# Refining a minibinder against a clostridial (2Fe-2S)-binding protein

The surface this binder covers is rich in lysines, with hydrophobic side chains among them. It spans helices, loops and a little strand on a (2Fe-2S)-binding protein from Clostridia, possibly one domain of a larger chain.

Target sequence: MSSCCSSQENVSKVCPVCGREGQIVKSITVKNLVIEEEVKRVEERDYYICFNPECEVVYFDNEGEIFNQQQIKVPIWYKKGADPKYICYCARVTEDEIIDAVTNGAKDIKSVMEMTGAMKEGKCLINNPTGKCCHQEVKKVIDKALESI

Starting binder, 65 residues: QELYESPLFKFLLQFFYSEEDFFEFFSEIDVDDSFLKNLLNDEEYEEYQDEIEEFIEYIKKRRQQ

Structure prediction before any mutation:
Amino acid sequence: MSSCCSSQENVSKVCPVCGREGQIVKSITVKNLVIEEEVKRVEERDYYICFNPECEVVYFDNEGEIFNQQQIKVPIWYKKGADPKYICYCARVTEDEIIDAVTNGAKDIKSVMEMTGAMKEGKCLINNPTGKCCHQEVKKVIDKALESI
Amino acid sequence: QELYESPLFKFLLQFFYSEEDFFEFFSEIDVDDSFLKNLLNDEEYEEYQDEIEEFIEYIKKRRQQ
Repeated sequence: MSSCCSSQENVSKVCPVCGREGQIVKSITVKNLVIEEEVKRVEERDYYICFNPECEVVYFDNEGEIFNQQQIKVPIWYKKGADPKYICYCARVTEDEIIDAVTNGAKDIKSVMEMTGAMKEGKCLINNPTGKCCHQEVKKVIDKALESI
Repeated sequence: QELYESPLFKFLLQFFYSEEDFFEFFSEIDVDDSFLKNLLNDEEYEEYQDEIEEFIEYIKKRRQQ
């Protein structure tokens, strides 16, 4: 919980709708993922992604501006109702495709890449809504799928 | 170490949560010039072109340990 009187950097990190602390995302990532008519609204400043699955907000800034799911080109995998549920956005590899790969014997990142095309072709680091490599999300799906076998 | 001063390393690290996250990923995949060309846009690839062979050699060396 941020303190408004002792630290000014904390005020900007809190989602204006749900109150959860967001994760910093570079403006270039936001600019790449908003729909065309919203591109001009993206400023050269820090943005934050809201990880709350129940919240309508995807991105927000330190000025109270928001972008909701309707203003984003792609479903955000952790948001309620995301369909398809992309895990690797550049290759359009879904959660179900990774689970299928594991069912067919894949046990690690390398074998999932070979079976699905995830992270193998394209600029995966720049297309993820978090601006981070999707390998952690892929690994989470692999681990969960392995537990179900 | 010289890797930590590398502009290419600093650039790529921003796409990972930590150095541990970075090296975990690169230890699990086969890194070559083609992979980095896909990871970087054309301008970035040209900018860091002189560092790419050294970066790949470092990753391969680290995996041998």

All structures and outcomes here are computed, not measured. Each variant is compared with the baseline, the best design so far.

## Q14Y, D21E and L39D

The binder's Gln14 hydrogen-bonds to target Lys26 and Lys132, Asp21 to target His135 and Gln136, and Leu39 rests on target Leu125. What does replacing all three do?

Result: A predicted loss. Glu21 keeps its hydrogen bonds, but Tyr14 loses the one to Lys26, and Asp39 leaves Leu125. A carboxylate is probably a poor substitute for that hydrophobic contact.

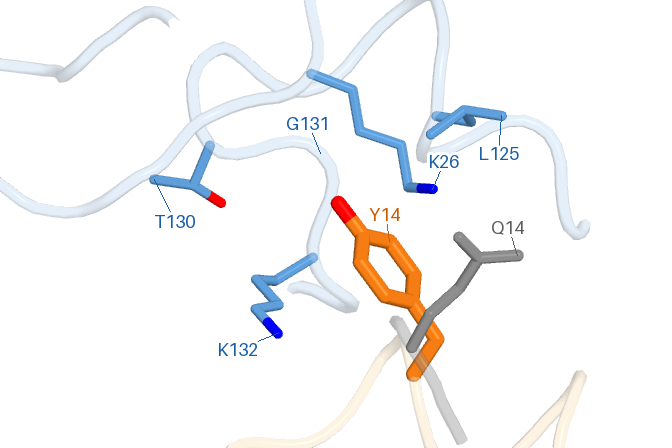
Q14Y near target Lys26, Leu125 and Lys132, with the old side chain gray, the new one orange and target residues blue. Each close-up shows one of several predicted models, with close polar atoms joined by dashes; the text follows the consensus of the predictions, so the two can differ.

## Y17L, F35Y and N41F

The binder's Tyr17 lies against target Gln23, Lys132 and Gln136, while Phe35 grazes target Met119 and Asn41 meets target Lys123. Can the rings be redistributed?

Result: Predicted affinity is lower. Tyr35 and Phe41 add contacts, but Leu17 reaches only Lys132. Losing tyrosine's broad reach may outweigh the additions.

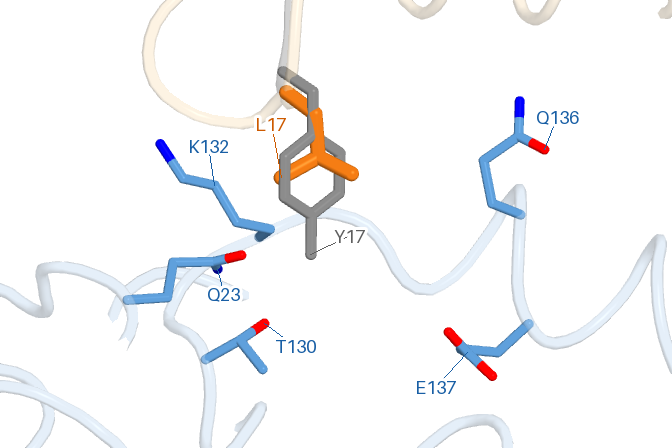
Y17L beside target Gln23, Lys132 and Gln136.

## E24Q, N38S and L40D

The binder's Glu24 forms a salt bridge with target Lys139, while Asn38 and Leu40 skim the target loop around Lys123. How do these replacements fare?

Result: The variant is expected to be a weaker binder. Ser38 meets target Glu121, Asp40 has no lasting contact, and neutral Gln24 loses the salt bridge, one possible cause.

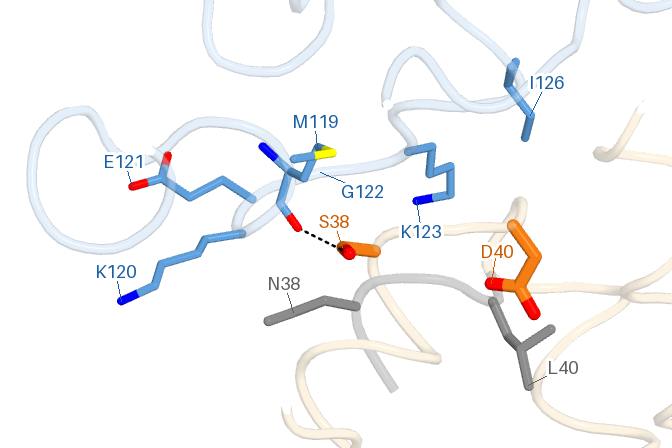
N38S and L40D along the target's Met119 to Lys123 loop.

## F16L, Y17S and F35I

The binder's Phe16 sits on target Cys133 and His135, next to Tyr17 on target Lys132, while Phe35 makes only glancing contact. What happens without these three rings?

Result: A large predicted loss, with no reliable placement of the binder. Shrinking two adjacent interface aromatics probably removes too much packing.

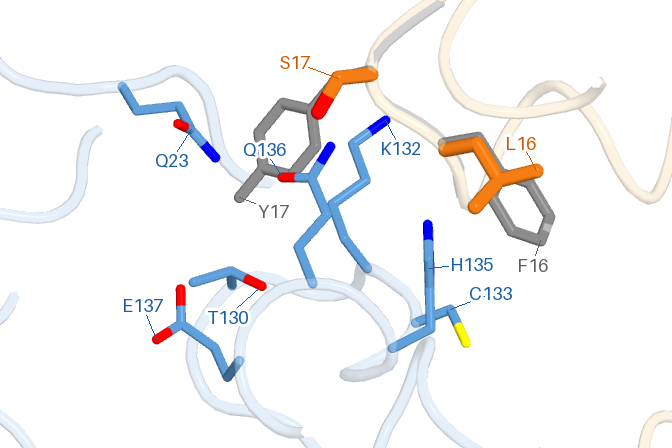
F16L and Y17S near target Lys132, Cys133 and His135.

## Q14I, F15Y and F35M

The binder's Phe15 contacts target Leu125 and Ile126 and pairs backbones with target Cys133. How does it fare as tyrosine, with Gln14 and Phe35 turned aliphatic?

Result: The variant is predicted to bind far more weakly. Backbone bonds survive, but Ile14 cannot hydrogen-bond to target Lys26, Tyr15 loses Ile126, and Met35 has no stable partner. These changes do not clearly explain so large a drop.

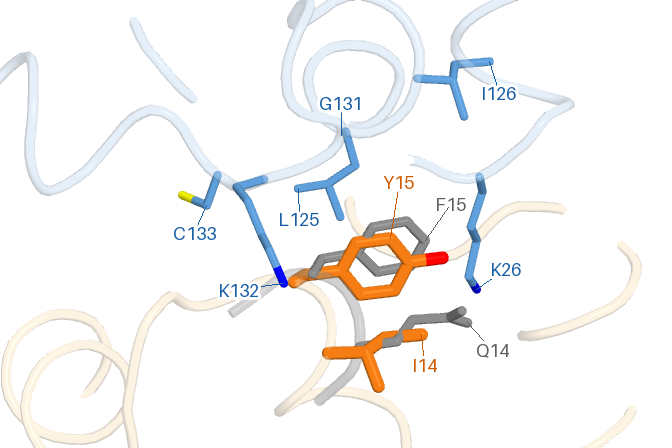
F15Y and Q14I near target Lys26, Leu125 and Cys133.

## Q1P and K37H

Neither the binder's N-terminal Gln1 nor Lys37 in its third helix touches the target consistently. Do they matter?

Result: Predicted affinity is about the same. Both new residues also stay off the interface, and the baseline stands.

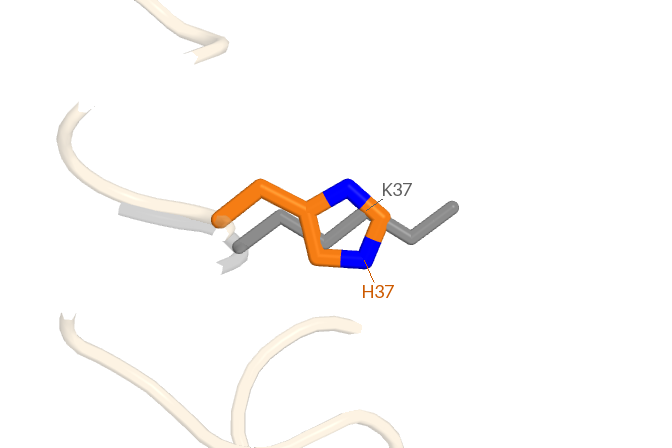
K37H, with no target residue close enough to draw.

## F15H and F35L

The binder's Phe15 leans on target Leu125 and Ile126, and Phe35 brushes target Met119. Can smaller residues serve?

Result: The two designs are level by the score. His15 keeps Leu125 and the backbone pairing, and a new hydrogen bond to the backbone of target Gly131 may offset losing Ile126. Leu35 only grazes target Met113.

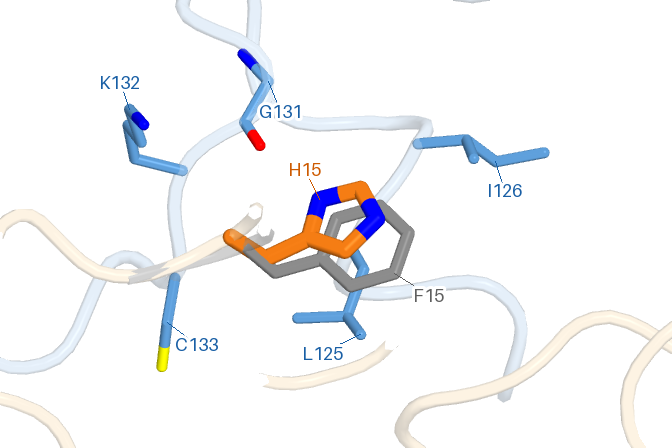
F15H beside target Leu125, Gly131 and Cys133.

## Y17K, D21G and F25L

The binder's Tyr17 and Asp21 both contact target Gln136, and Phe25 lies on target Cys133 and His135. How does this cluster respond?

Result: Predicted affinity is much lower, and no dependable complex emerges. Two rings and a hydrogen-bonding carboxylate go at once, and glycine may also loosen the binder's second helix.

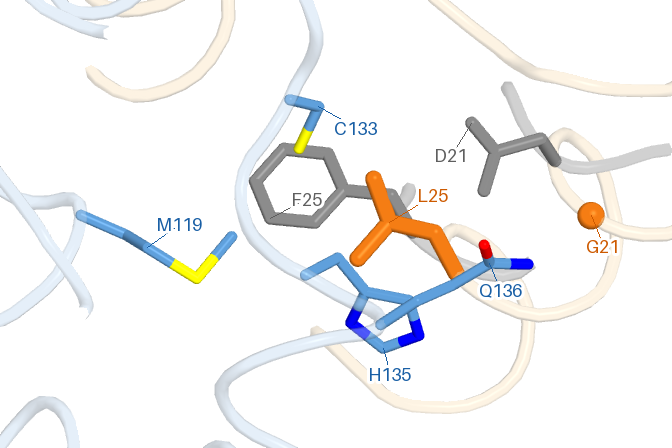
F25L and D21G near target Cys133, His135 and Gln136.

## S27A and N41G

The binder's Ser27 has no regular partner, while Asn41 touches target Lys123. What does trimming them do?

Result: Predicted binding is essentially unchanged. Neither new residue engages the target, suggesting that the Lys123 contact is dispensable.

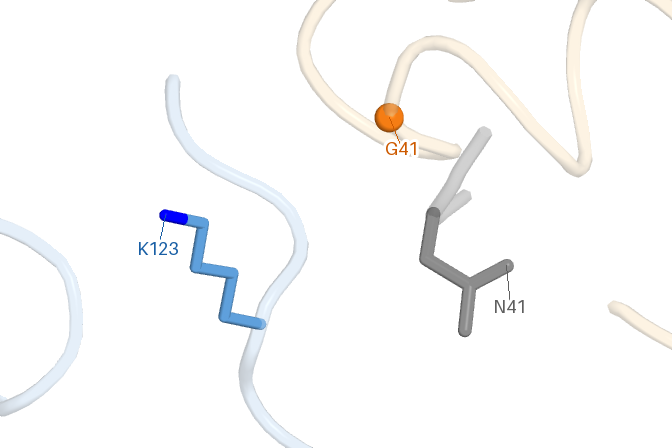
N41G beside target Lys123.

## F16Q and D30E

The binder's Phe16 covers target Cys133 and His135, and Asp30 pairs with target Lys110. Do a polar side chain and a longer acid suit these spots?

Result: The variant is inferior by the score. Gln16 keeps Cys133 but loses His135, and Glu30 loses the salt bridge. Keeping a charge does not guarantee keeping its geometry, though either replacement could be responsible.

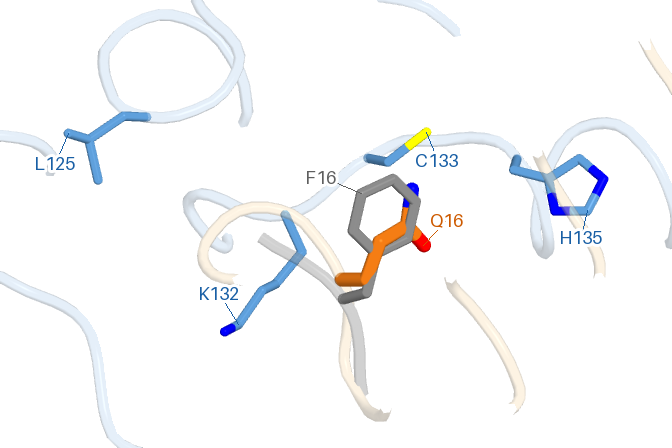
F16Q near target Lys132, Cys133 and His135.

## E28D, N38H and L40E

The binder's Glu28 forms a salt bridge with target Lys139, while Asn38 and Leu40 hover by target Lys123. What follows from changing this trio?

Result: The variant is predicted to bind more weakly. Asp28 hydrogen-bonds to target His135 and His38 to the backbone of target Lys120, while Glu40 finds no partner. The salt bridges from binder positions 28 and 30 both disappear, which may cost more than the new bonds supply.

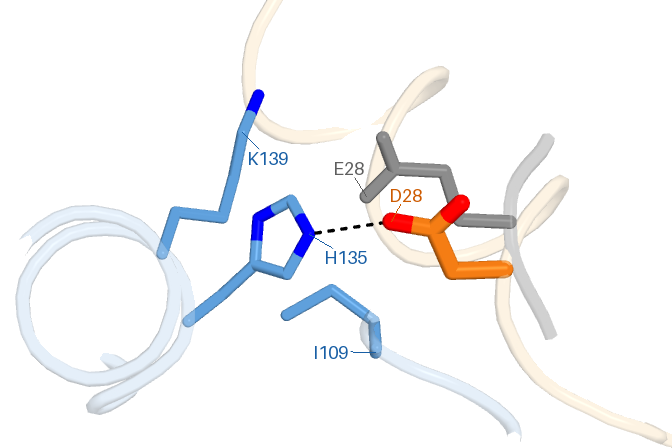
E28D among target Ile109, His135 and Lys139.

## F15M, L39W and E44N

The binder's Phe15 and Leu39 share target Leu125, and Glu44 is off the interface. What if the ring becomes a flexible chain and the leucine a large ring?

Result: A predicted gain, making this the new baseline. Met15 fits against target Gly122, Cys124 and Leu125 and keeps the backbone pairing. Trp39 spreads over target Lys120 to Gly122, hydrogen-bonding to the backbones of Met119 and Gly122, while Asn44 stays clear. The fuller grip on this loop probably helps, but no replacement is tested alone.

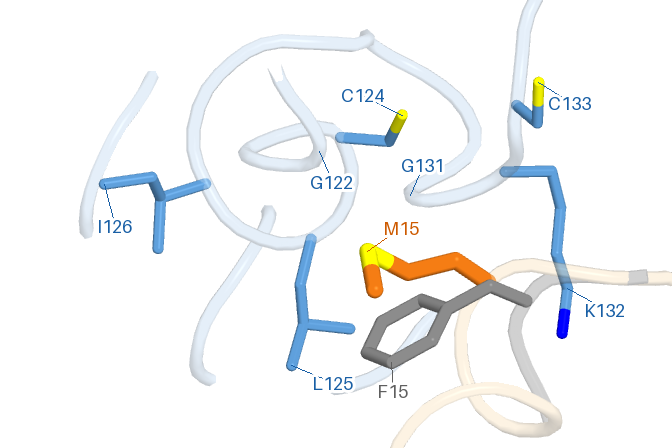
F15M near target Gly122, Cys124, Leu125 and Cys133.

## Q14P, F16K and D30Q

In this baseline, the binder's Gln14 and Phe16 make backbone hydrogen bonds to target Lys132, and Asp30 pairs with target Lys110. How are proline, lysine and glutamine received?

Result: The variant is expected to be a much weaker binder, and its position is uncertain. Proline may distort the backbone, lysine brings positive charge to a lysine-rich surface, and glutamine cannot form a salt bridge.

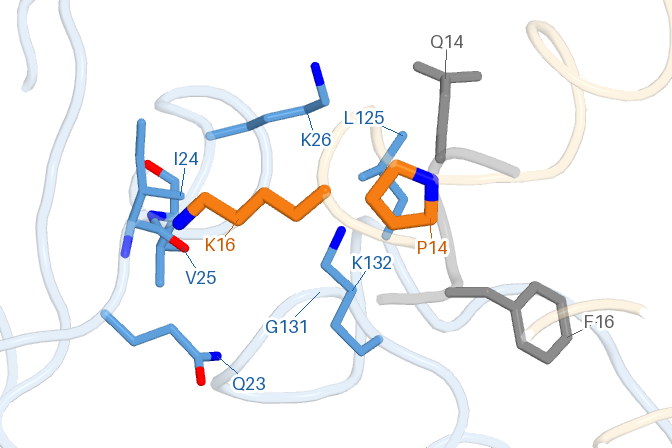
Q14P and F16K, laid onto the earlier design's pose, near target Lys26, Leu125 and Lys132.

## F22I and K60E

The binder's Phe22 and Lys60, in its second and fourth helices, make no lasting target contact. Does changing them register?

Result: Predicted affinity is higher, and both replacements join the baseline. Neither new residue touches the target, and contacts elsewhere are both gained and lost, leaving the cause unclear. Altered internal packing or a more negative net charge could contribute.

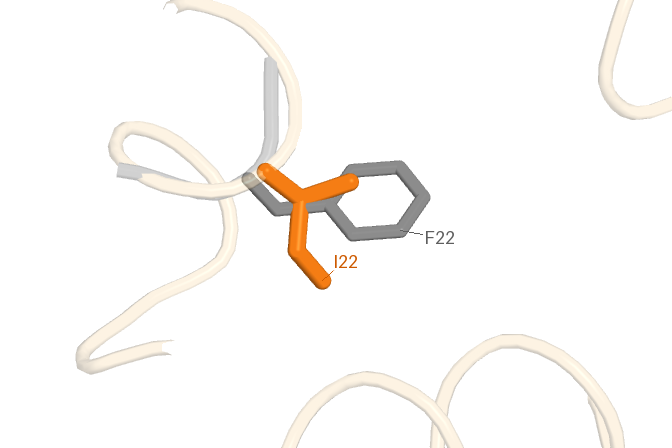
F22I, with no target residue within drawing range.

## F23I, N41G and Y58F

The binder's Phe23, Asn41 and Tyr58 are all off the interface in this baseline. What does replacing them bring?

Result: Neither a predicted gain nor a loss. None of the new residues reaches the target, and the baseline is kept.

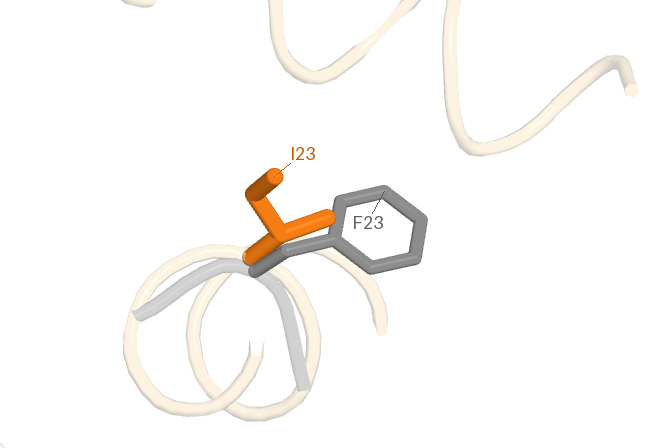
F23I, with no target residue near enough to show.

## M15W and E28F

The binder's Met15 nestles against target Cys124 and Leu125, and Glu28 now rests on target Ile109. How do large aromatics fit here?

Result: The variant is far inferior by the score. Trp15 retains methionine's contacts and adds a hydrogen bond, but Phe28 leaves Ile109 and only brushes target Lys110. Crowding or the lost negative charge may be involved, though the contacts do not settle it.

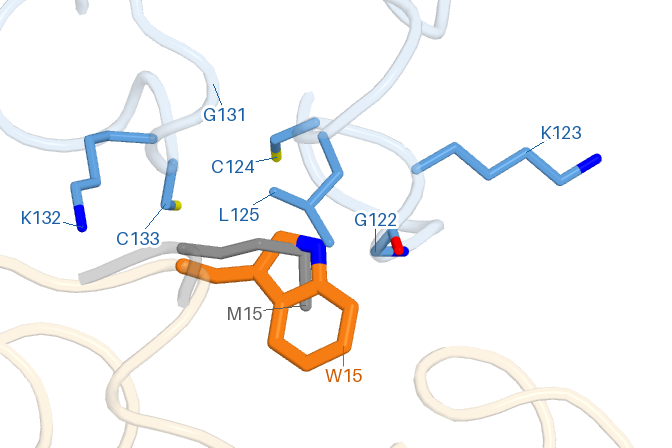
M15W near target Gly122, Cys124 and Leu125.

## F25Y and Q49S

The binder's Phe25 now contacts target Met119 and His135, while Gln49 has no target partner. What do two hydroxyl-bearing residues do?

Result: Predicted affinity holds about steady, so the baseline stays. Tyr25 adds target Met113 and a hydrogen bond to the Met119 backbone, and Ser49 remains uninvolved. Extra contacts need not improve a prediction.

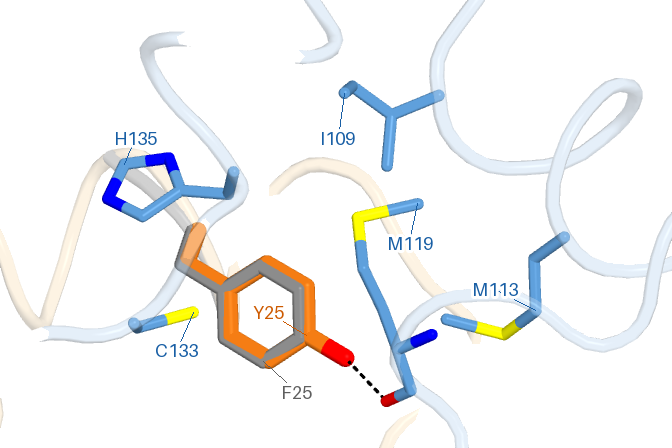
F25Y among target Met113, Met119 and His135.

## What this target wants

The best design carries F15M, F22I, L39W, E44N and K60E. It has a confidently modelled interface and is predicted to bind far more tightly than the starting binder.

Final sequence: QELYESPLFKFLLQMFYSEEDIFEFFSEIDVDDSFLKNWLNDENYEEYQDEIEEFIEYIEKRRQQ

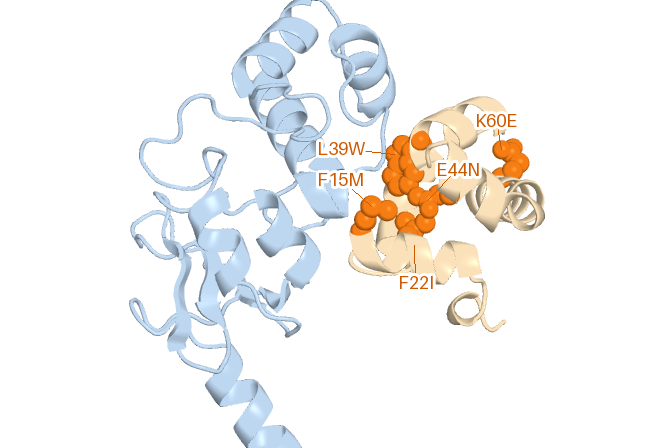
The final complex, target pale blue and binder pale orange, with side chains that differ from the start as orange spheres.

The predictions favor a central segment at binder positions 14 to 17, its backbone bonded to target Lys132 and Cys133. Glutamine suits 14, flexible methionine suits 15 beside target Leu125, and aromatics suit 16 and 17. Nearby, they favor Asp21 bonding to target His135 and Gln136, and phenylalanine or tyrosine at 25.

On the flanks, they favor tryptophan at 39 across the target's Met119 to Gly122 loop, Glu28 by target Ile109, and aspartate at 30 for target Lys110. Ile22 and Glu60 are worth keeping together despite making no direct contact.

The predictions argue against removing the rings at 16 and 17, neutralizing interface acids, or placing proline at 14, tyrosine or tryptophan at 15, or aspartate at 39. Because replacements came in groups, these preferences for individual positions remain inferences.